# Substitutions in an antibody Fv against a LigA subunit domain

The target was the extradiol ring-cleavage dioxygenase LigAB LigA subunit domain-containing protein from Chloroflexota.

Target sequence: MPTRGIDELVWMALTDSAFREQLLNGHRREVLASLSLTEMEQQAVMAVKADTLEDFAGALCRPAFSMVACL

Starting Fv, with heavy (H:) and light (L:) chains each numbered sequentially: VH: QVQLVQSGAEVKKPGASVKVSCKAFGYTSTDDLLHWVRQAPGQGLEWVGWITPDGIFTNYAQKFQGRVTMTRDTSISTAYMELSRLRSDDTAVYYCARSVFDYGGKRFFDYWGQGTMVTVSS VL: DIQMTQSPSSVSASVGDRVTIACRASQSIDSYLNWYQQRPGKAPQLLIYAASTLQSGVPSRFSGSGSGTDFTLTINSLQPEDFATYYCQQSRFFSATFGGGTKLEIK

The two are predicted to dock like this:
């Protein structure tokens, strides 16, 4: 099975408002540096253009990335 | 040390609404989801939904969409579940429960409230 | 929504017996499967998380196995305090879906 790093990212963004804000406000690369994402996962996350958590998670809601992101 | 204390039993008529509270004691972390789970007499556990620690996001089981509203007041560490248009098959014990999150695979309900009996009868 | 199916719905057994309870997910939940024990009038208590890891304080006669969609709870050498209802619950997704429960009754 693929890694579940994006699943954990979504958990963190749902429960930690400071982390969520940094993920969406241009500090994304910095907050991702502390996570154990694969290169493919990091590239997918960095490519997302979204201002809300809902749009961010929706862009990652697929079997290759995260079915947990299908909020 | 962590404790979830729920409001007392309720008796309601069909068509009414009920609002159950869940107050958290003994911890300062707000990083975990708070869930509501119900159990009708003699029946199994049924997940109702969750609310985030900051109250911004909710997720409800499909069967409760449009009838349930979950809110919280973080200033008093209290969460609420309101269920509207009550029917007799909503008679159940309603639990609040905290889910623990741990990157190492711990994802379970570690603390449960004592339960709130809601009886819907004519 | 993900469906969790438990079987059997009830089982009668004697003290000392070995009992197995099955739980099936409608889609893969990897190993994110928990087992709870519920005694009458009480909130559920965690027995097993991550499919096979015993919670602290749970007797070693309880064990869990499985991954993906098919999971089993086994109780070896039943004791009088084990007569209760058991629930599986998936924890891969946020929806916290429970199985229908298995009532373990004394014969």

All structures and binding outcomes described here came from computation, and none from experiment.

1. The first variant combined H:Thr52Ser and H:Arg107Leu. The threonine had rested on target Leu14, while the arginine had formed a salt bridge with target Glu8 and lain against Trp11. The predicted change in binding was a decrease. No reliable pose emerged, but losing a charge pair, a packing methyl group or both could have been responsible.

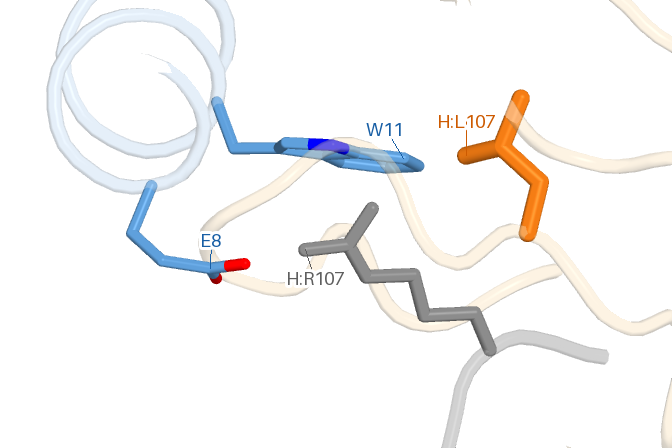
H:Arg107Leu overlaid on the earlier pose near target Glu8 and Trp11, with the old side chain gray, the new one orange and target residues blue. Only one of the repeated predictions is pictured each time, with dashes for its possible hydrogen bonds; the description keeps to bonds found in a majority of the models.

2. H:Phe57Trp and L:Arg92Lys altered a ring contacting target Leu14, Arg20, Leu53 and Glu54, and an arginine grazing target Asp7, Trp11, Met67 and Val68. The pair was expected to weaken binding greatly. The complex could not be modelled with confidence, so crowding by the larger indole remained only one possibility.

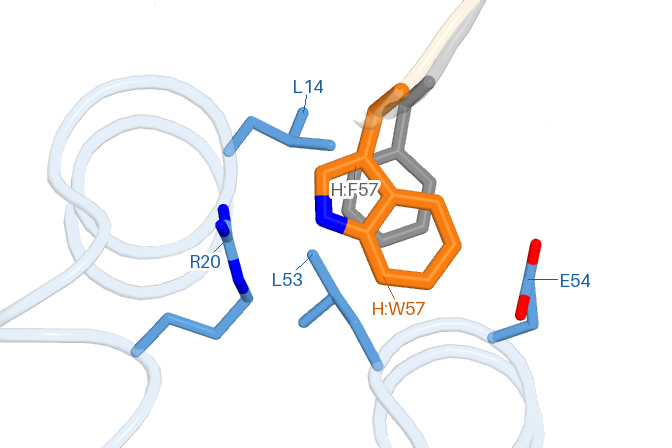
H:Phe57Trp with target Leu14, Arg20, Leu53 and Glu54.

3. L:Asp30Tyr came with L:Phe94Asp. The aspartate had only brushed target Met1, whereas the phenylalanine had nestled among target Val10, Trp11, Leu14, Val68 and Leu71. In this binder, the substitutions severely impaired modelled binding. The pose was uncertain, although a carboxylate would probably be costly to bury in that hydrophobic patch.

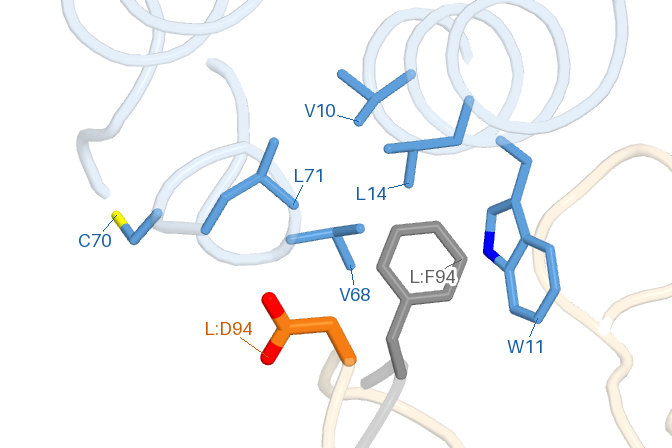
L:Phe94Asp overlaid on the earlier pose among target Val10, Trp11, Leu14, Val68 and Leu71.

4. H:Asp54Tyr and L:Phe94Leu replaced the salt-bridge partner of target Arg20 and that same phenylalanine. Relative to the baseline, they made the computed interaction much weaker. No dependable pose resulted. Tyrosine lacked the charge and leucine may have underfilled the patch, but their effects could not be separated.

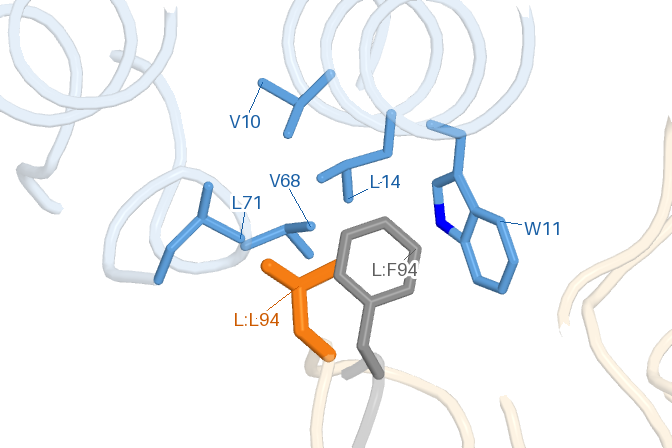
L:Phe94Leu overlaid on the earlier pose among target Val10, Trp11, Leu14, Val68 and Leu71.

5. H:Asp31Gly and H:Gly104Arg changed a CDR-H1 residue that had skimmed target Thr15 and a CDR-H3 residue without a lasting contact. They were expected to raise affinity, and both entered the baseline. The H:Gly31 backbone hydrogen-bonded to target Thr15, and H:Arg104 grazed target Met1. L:Arg92 settled against target Met67, while H:Tyr103 left target Glu8. The new bond may have helped, as may a more positive charge facing an acidic target.

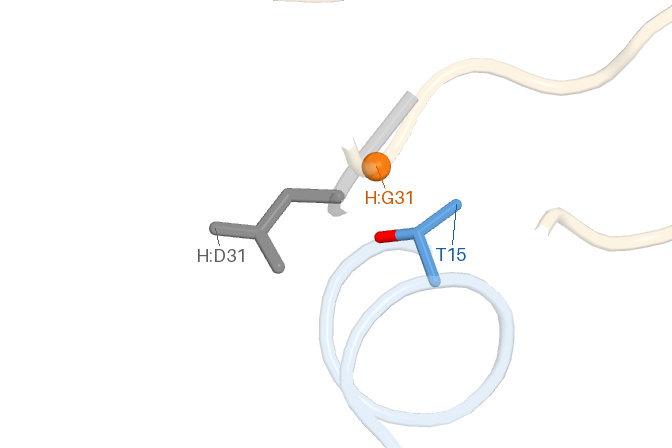
H:Asp31Gly beside target Thr15.

6. L:Ser95Arg replaced a CDR-L3 serine that had made no consistent contact. With this substitution, predicted affinity rose sharply, and the arginine was carried forward. It met target Leu71 only glancingly, so direct contacts did not explain the size of the gain.

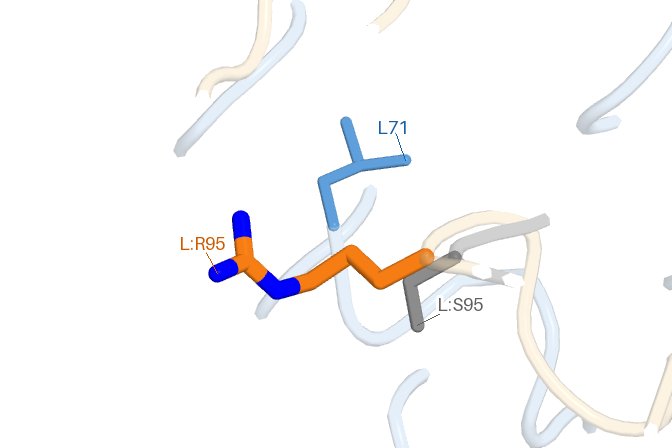
L:Ser95Arg beside target Leu71.

7. H:Trp50Val and H:Phe101Ile exchanged two aromatics for branched aliphatic residues. The tryptophan had leaned on target Leu14, and the phenylalanine on target Thr3, Asp7 and Trp11. The computed result was a large decrease in binding. The variant could not be placed confidently; the smaller side chains probably left gaps at one or both sites.

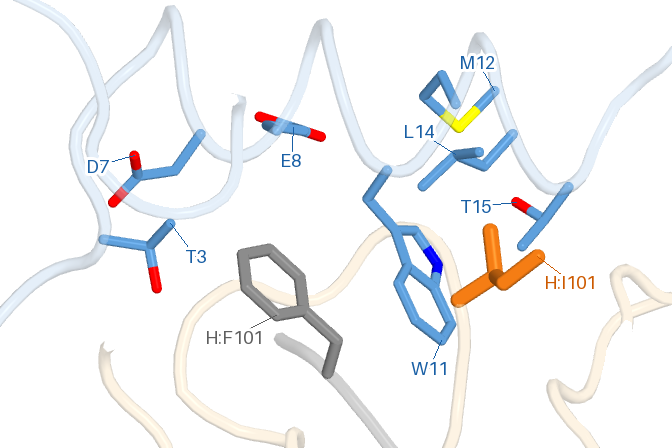
H:Phe101Ile overlaid on the earlier pose, with target residues including Thr3, Asp7 and Trp11.

8. H:Phe101Tyr added a hydroxyl to the CDR-H3 ring lying against target Thr3, Asp7 and Trp11. It was expected to weaken binding. Of that packing, only the Trp11 contact survived, and H:Asp102 and H:Tyr103 lost their backbone hydrogen bonds to target Thr3. Accommodating the hydroxyl may have shifted the loop without compensation.

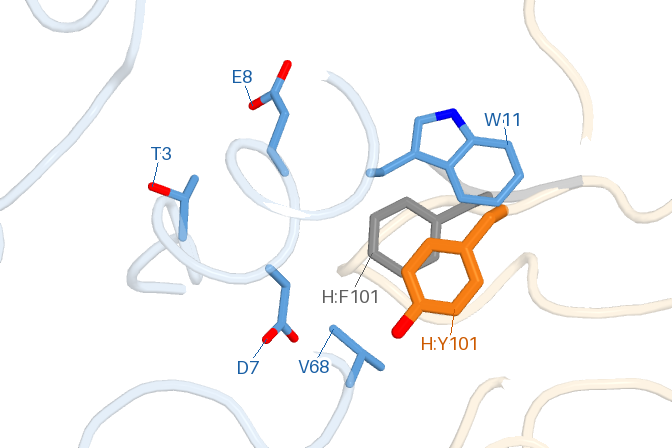
H:Phe101Tyr with target Thr3, Asp7, Glu8, Trp11 and Val68.

9. H:Arg107Tyr removed an arginine that, in this baseline, paired with target Asp7. Once introduced, it impaired predicted binding. The tyrosine merely brushed target Trp11, and the loop lost its hold on target Thr3. H:Lys106 took over the salt bridge and H:Phe101 reached target Glu8, but this arrangement was apparently a poorer one than having the charge at H:107.

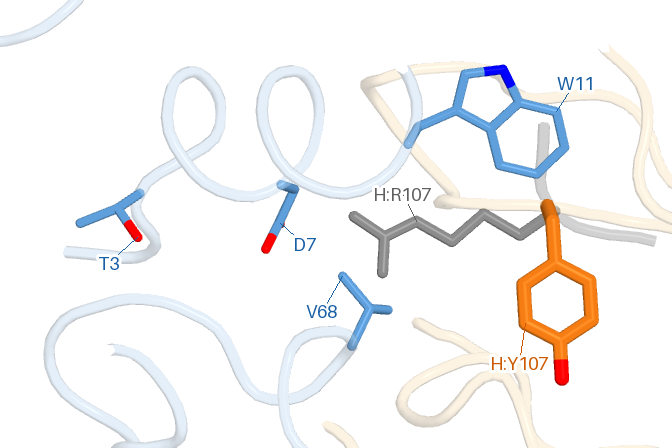
H:Arg107Tyr with target Thr3, Asp7, Trp11 and Val68.

10. H:Trp50Leu replaced the CDR-H2 indole resting on target Leu14. Compared with the baseline, the modelled interaction became far weaker. Leucine kept no stable contact with the target, suggesting that hydrophobicity was insufficient without tryptophan's reach and breadth.

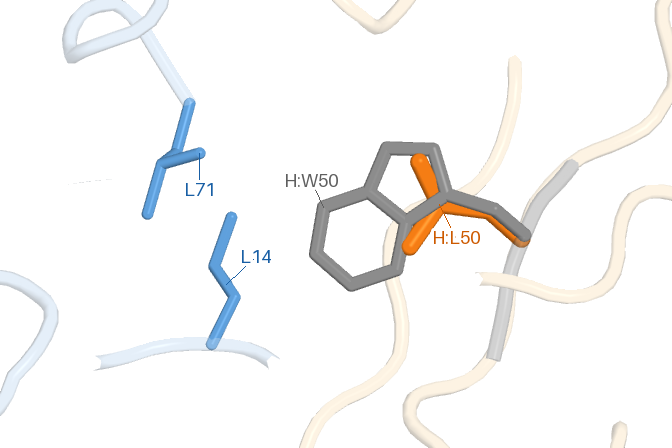
H:Trp50Leu with target Leu14 and Leu71.

11. H:Gly31Leu and H:Arg107Gln altered the residues bonded to target Thr15 and Asp7, respectively. Together they were expected to lower affinity. Leucine lay against target Met12, Thr15 and Asp16, while glutamine scarcely reached target Trp11. L:Tyr32 gained a hydrogen bond to target Asp7, but CDR-H3 released target Thr3. The added contacts seemingly did not repay the lost salt bridge and backbone bonds.

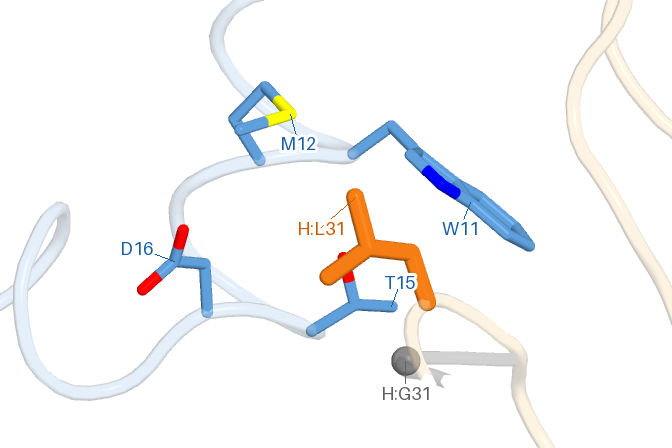
H:Gly31Leu with target Trp11, Met12, Thr15 and Asp16.

12. H:Leu33Ile and H:Val100Thr changed a leucine packed against target Trp11 and Thr15 and a valine at the fringe of that Trp11. With both in place, computed affinity fell steeply. Isoleucine kept both contacts and added target Leu14, threonine remained marginal, and CDR-H3 lost target Thr3. These changes hardly explained so large a penalty; altered branching or polarity may have disturbed the loops' own packing.

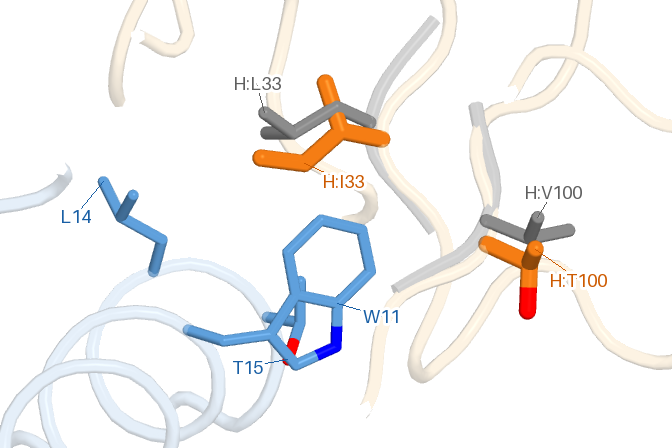
H:Leu33Ile and H:Val100Thr with target Trp11, Leu14 and Thr15.

13. H:Phe101Arg put a cation in place of the ring contacting target Thr3, Asp7 and Trp11. Predicted binding showed essentially no change, and the baseline kept phenylalanine. Arginine still lay against target Trp11 and formed a salt bridge with target Glu8, to which H:Arg107 also switched. The new charge pairing plausibly offset the loss of the backbone bonds to target Thr3.

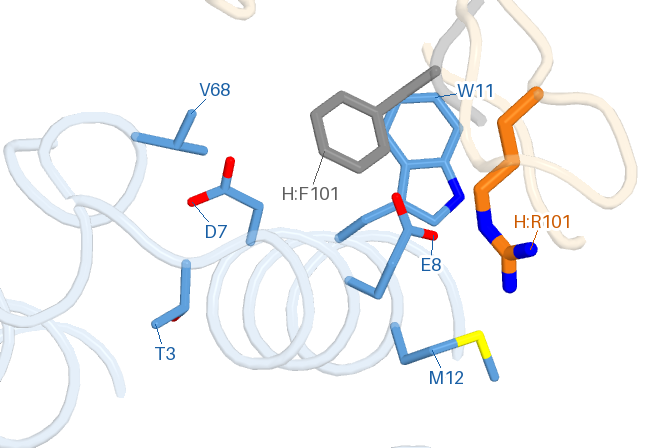
H:Phe101Arg with target residues including Asp7, Glu8 and Trp11.

14. H:Phe101Trp enlarged that same ring, while L:Phe93Ser removed one resting on target Met67 and Cys70. The combination was expected to weaken binding. Tryptophan contacted target Asp7, Trp11 and Val68, but serine only skimmed that Val68. L:Arg92 left target Met67 to pair with Asp7, and the backbone bonds to target Thr3 disappeared. Either lost light-chain packing or a displaced CDR-H3 could have been the cause.

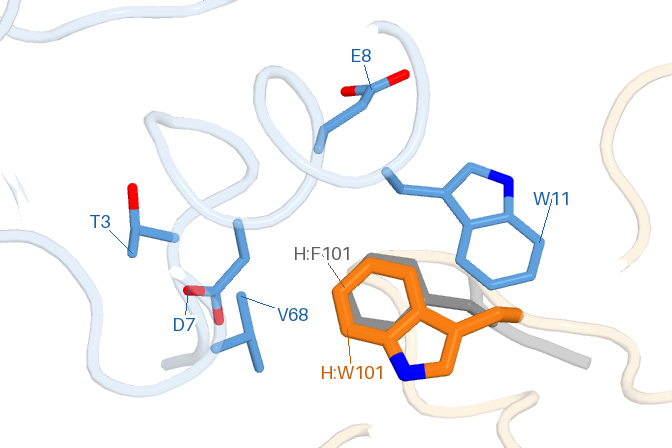
H:Phe101Trp with target Thr3, Asp7, Glu8, Trp11 and Val68.

15. H:Phe101Leu and H:Gly105Thr replaced the ring on target Thr3, Asp7 and Trp11 and a glycine lightly touching target Met1 and Thr3. In this Fv, they greatly impaired modelled binding. Leucine only grazed target Trp11, threonine found no steady partner, and the backbone bonds to target Thr3 were lost. Reduced packing, a less flexible loop or both were likely responsible.

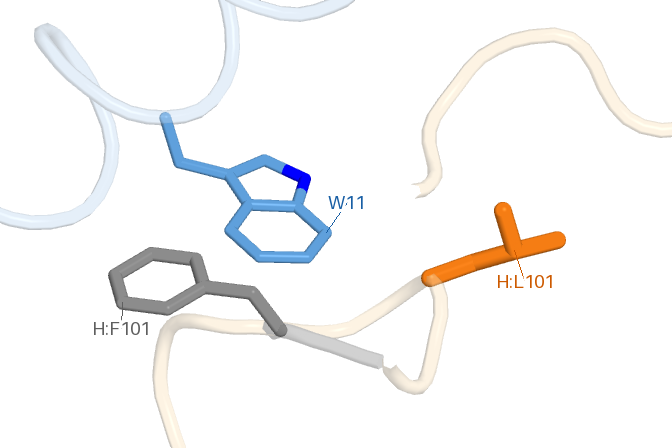
H:Phe101Leu beside target Trp11, with the old binder overlaid on the new pose.

16. H:Asp32Tyr and H:Phe57Ile changed an aspartate bordering target Trp11 and Thr15 and a ring lying on target Arg20, Leu53 and Glu54. Relative to the baseline, the predicted interaction became stronger, and both were kept. Each new residue retained its predecessor's contacts. Nearby, H:Thr30 met target Asp16, H:Asp54 met target Ser17, and H:Gly31 bonded backbone to backbone with target Thr15. The loops may have seated more closely, although neither substitution could be credited alone.

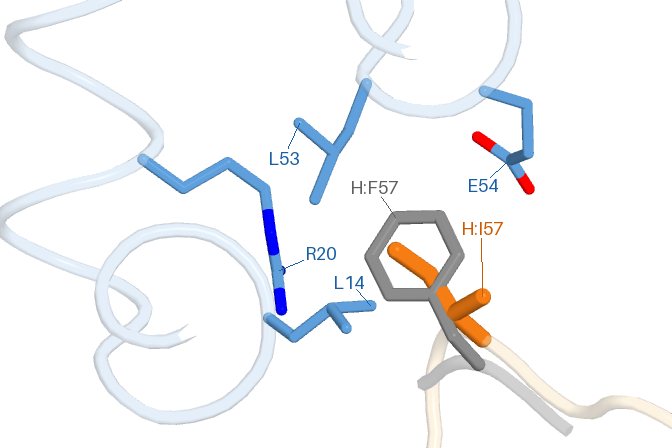
H:Phe57Ile with target Leu14, Arg20, Leu53 and Glu54.

Variant 16 was the best overall, with a confidently modelled interface and far better predicted binding than the start. It carried H:Asp31Gly, H:Asp32Tyr, H:Phe57Ile, H:Gly104Arg and L:Ser95Arg.

Final sequence: VH: QVQLVQSGAEVKKPGASVKVSCKAFGYTSTGYLLHWVRQAPGQGLEWVGWITPDGIITNYAQKFQGRVTMTRDTSISTAYMELSRLRSDDTAVYYCARSVFDYRGKRFFDYWGQGTMVTVSS VL: DIQMTQSPSSVSASVGDRVTIACRASQSIDSYLNWYQQRPGKAPQLLIYAASTLQSGVPSRFSGSGSGTDFTLTINSLQPEDFATYYCQQSRFFRATFGGGTKLEIK

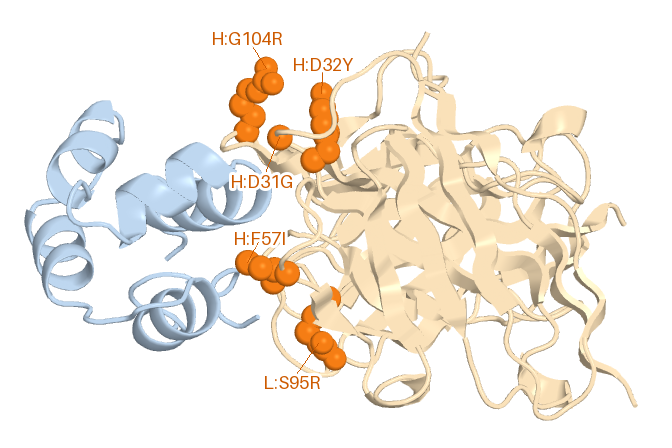
The final complex, with the target pale blue, the binder pale orange and side chains differing from the start as orange spheres.

The predictions favored a hydrophobic core around target Trp11 and Leu14, built from H:Trp50, L:Phe94, H:Leu33 and H:Phe101, with L:Phe93 covering target Met67 and Cys70. At H:101, only arginine matched phenylalanine among the replacements tried. Around the core, they favored complementary charges: H:Asp54 for target Arg20, and H:Arg107 for target Asp7 or Glu8. They also preferred arginine at L:95 and, as pairs, H:Gly31 with H:Arg104 and H:Tyr32 with H:Ile57. Single substitutions argued against shrinking H:Trp50 or placing tyrosine at H:101 or H:107. Paired ones warned, less specifically, against an acidic or smaller residue at L:94, an aliphatic one at H:101, extra bulk at H:57, and even conservative changes at H:33 and H:100.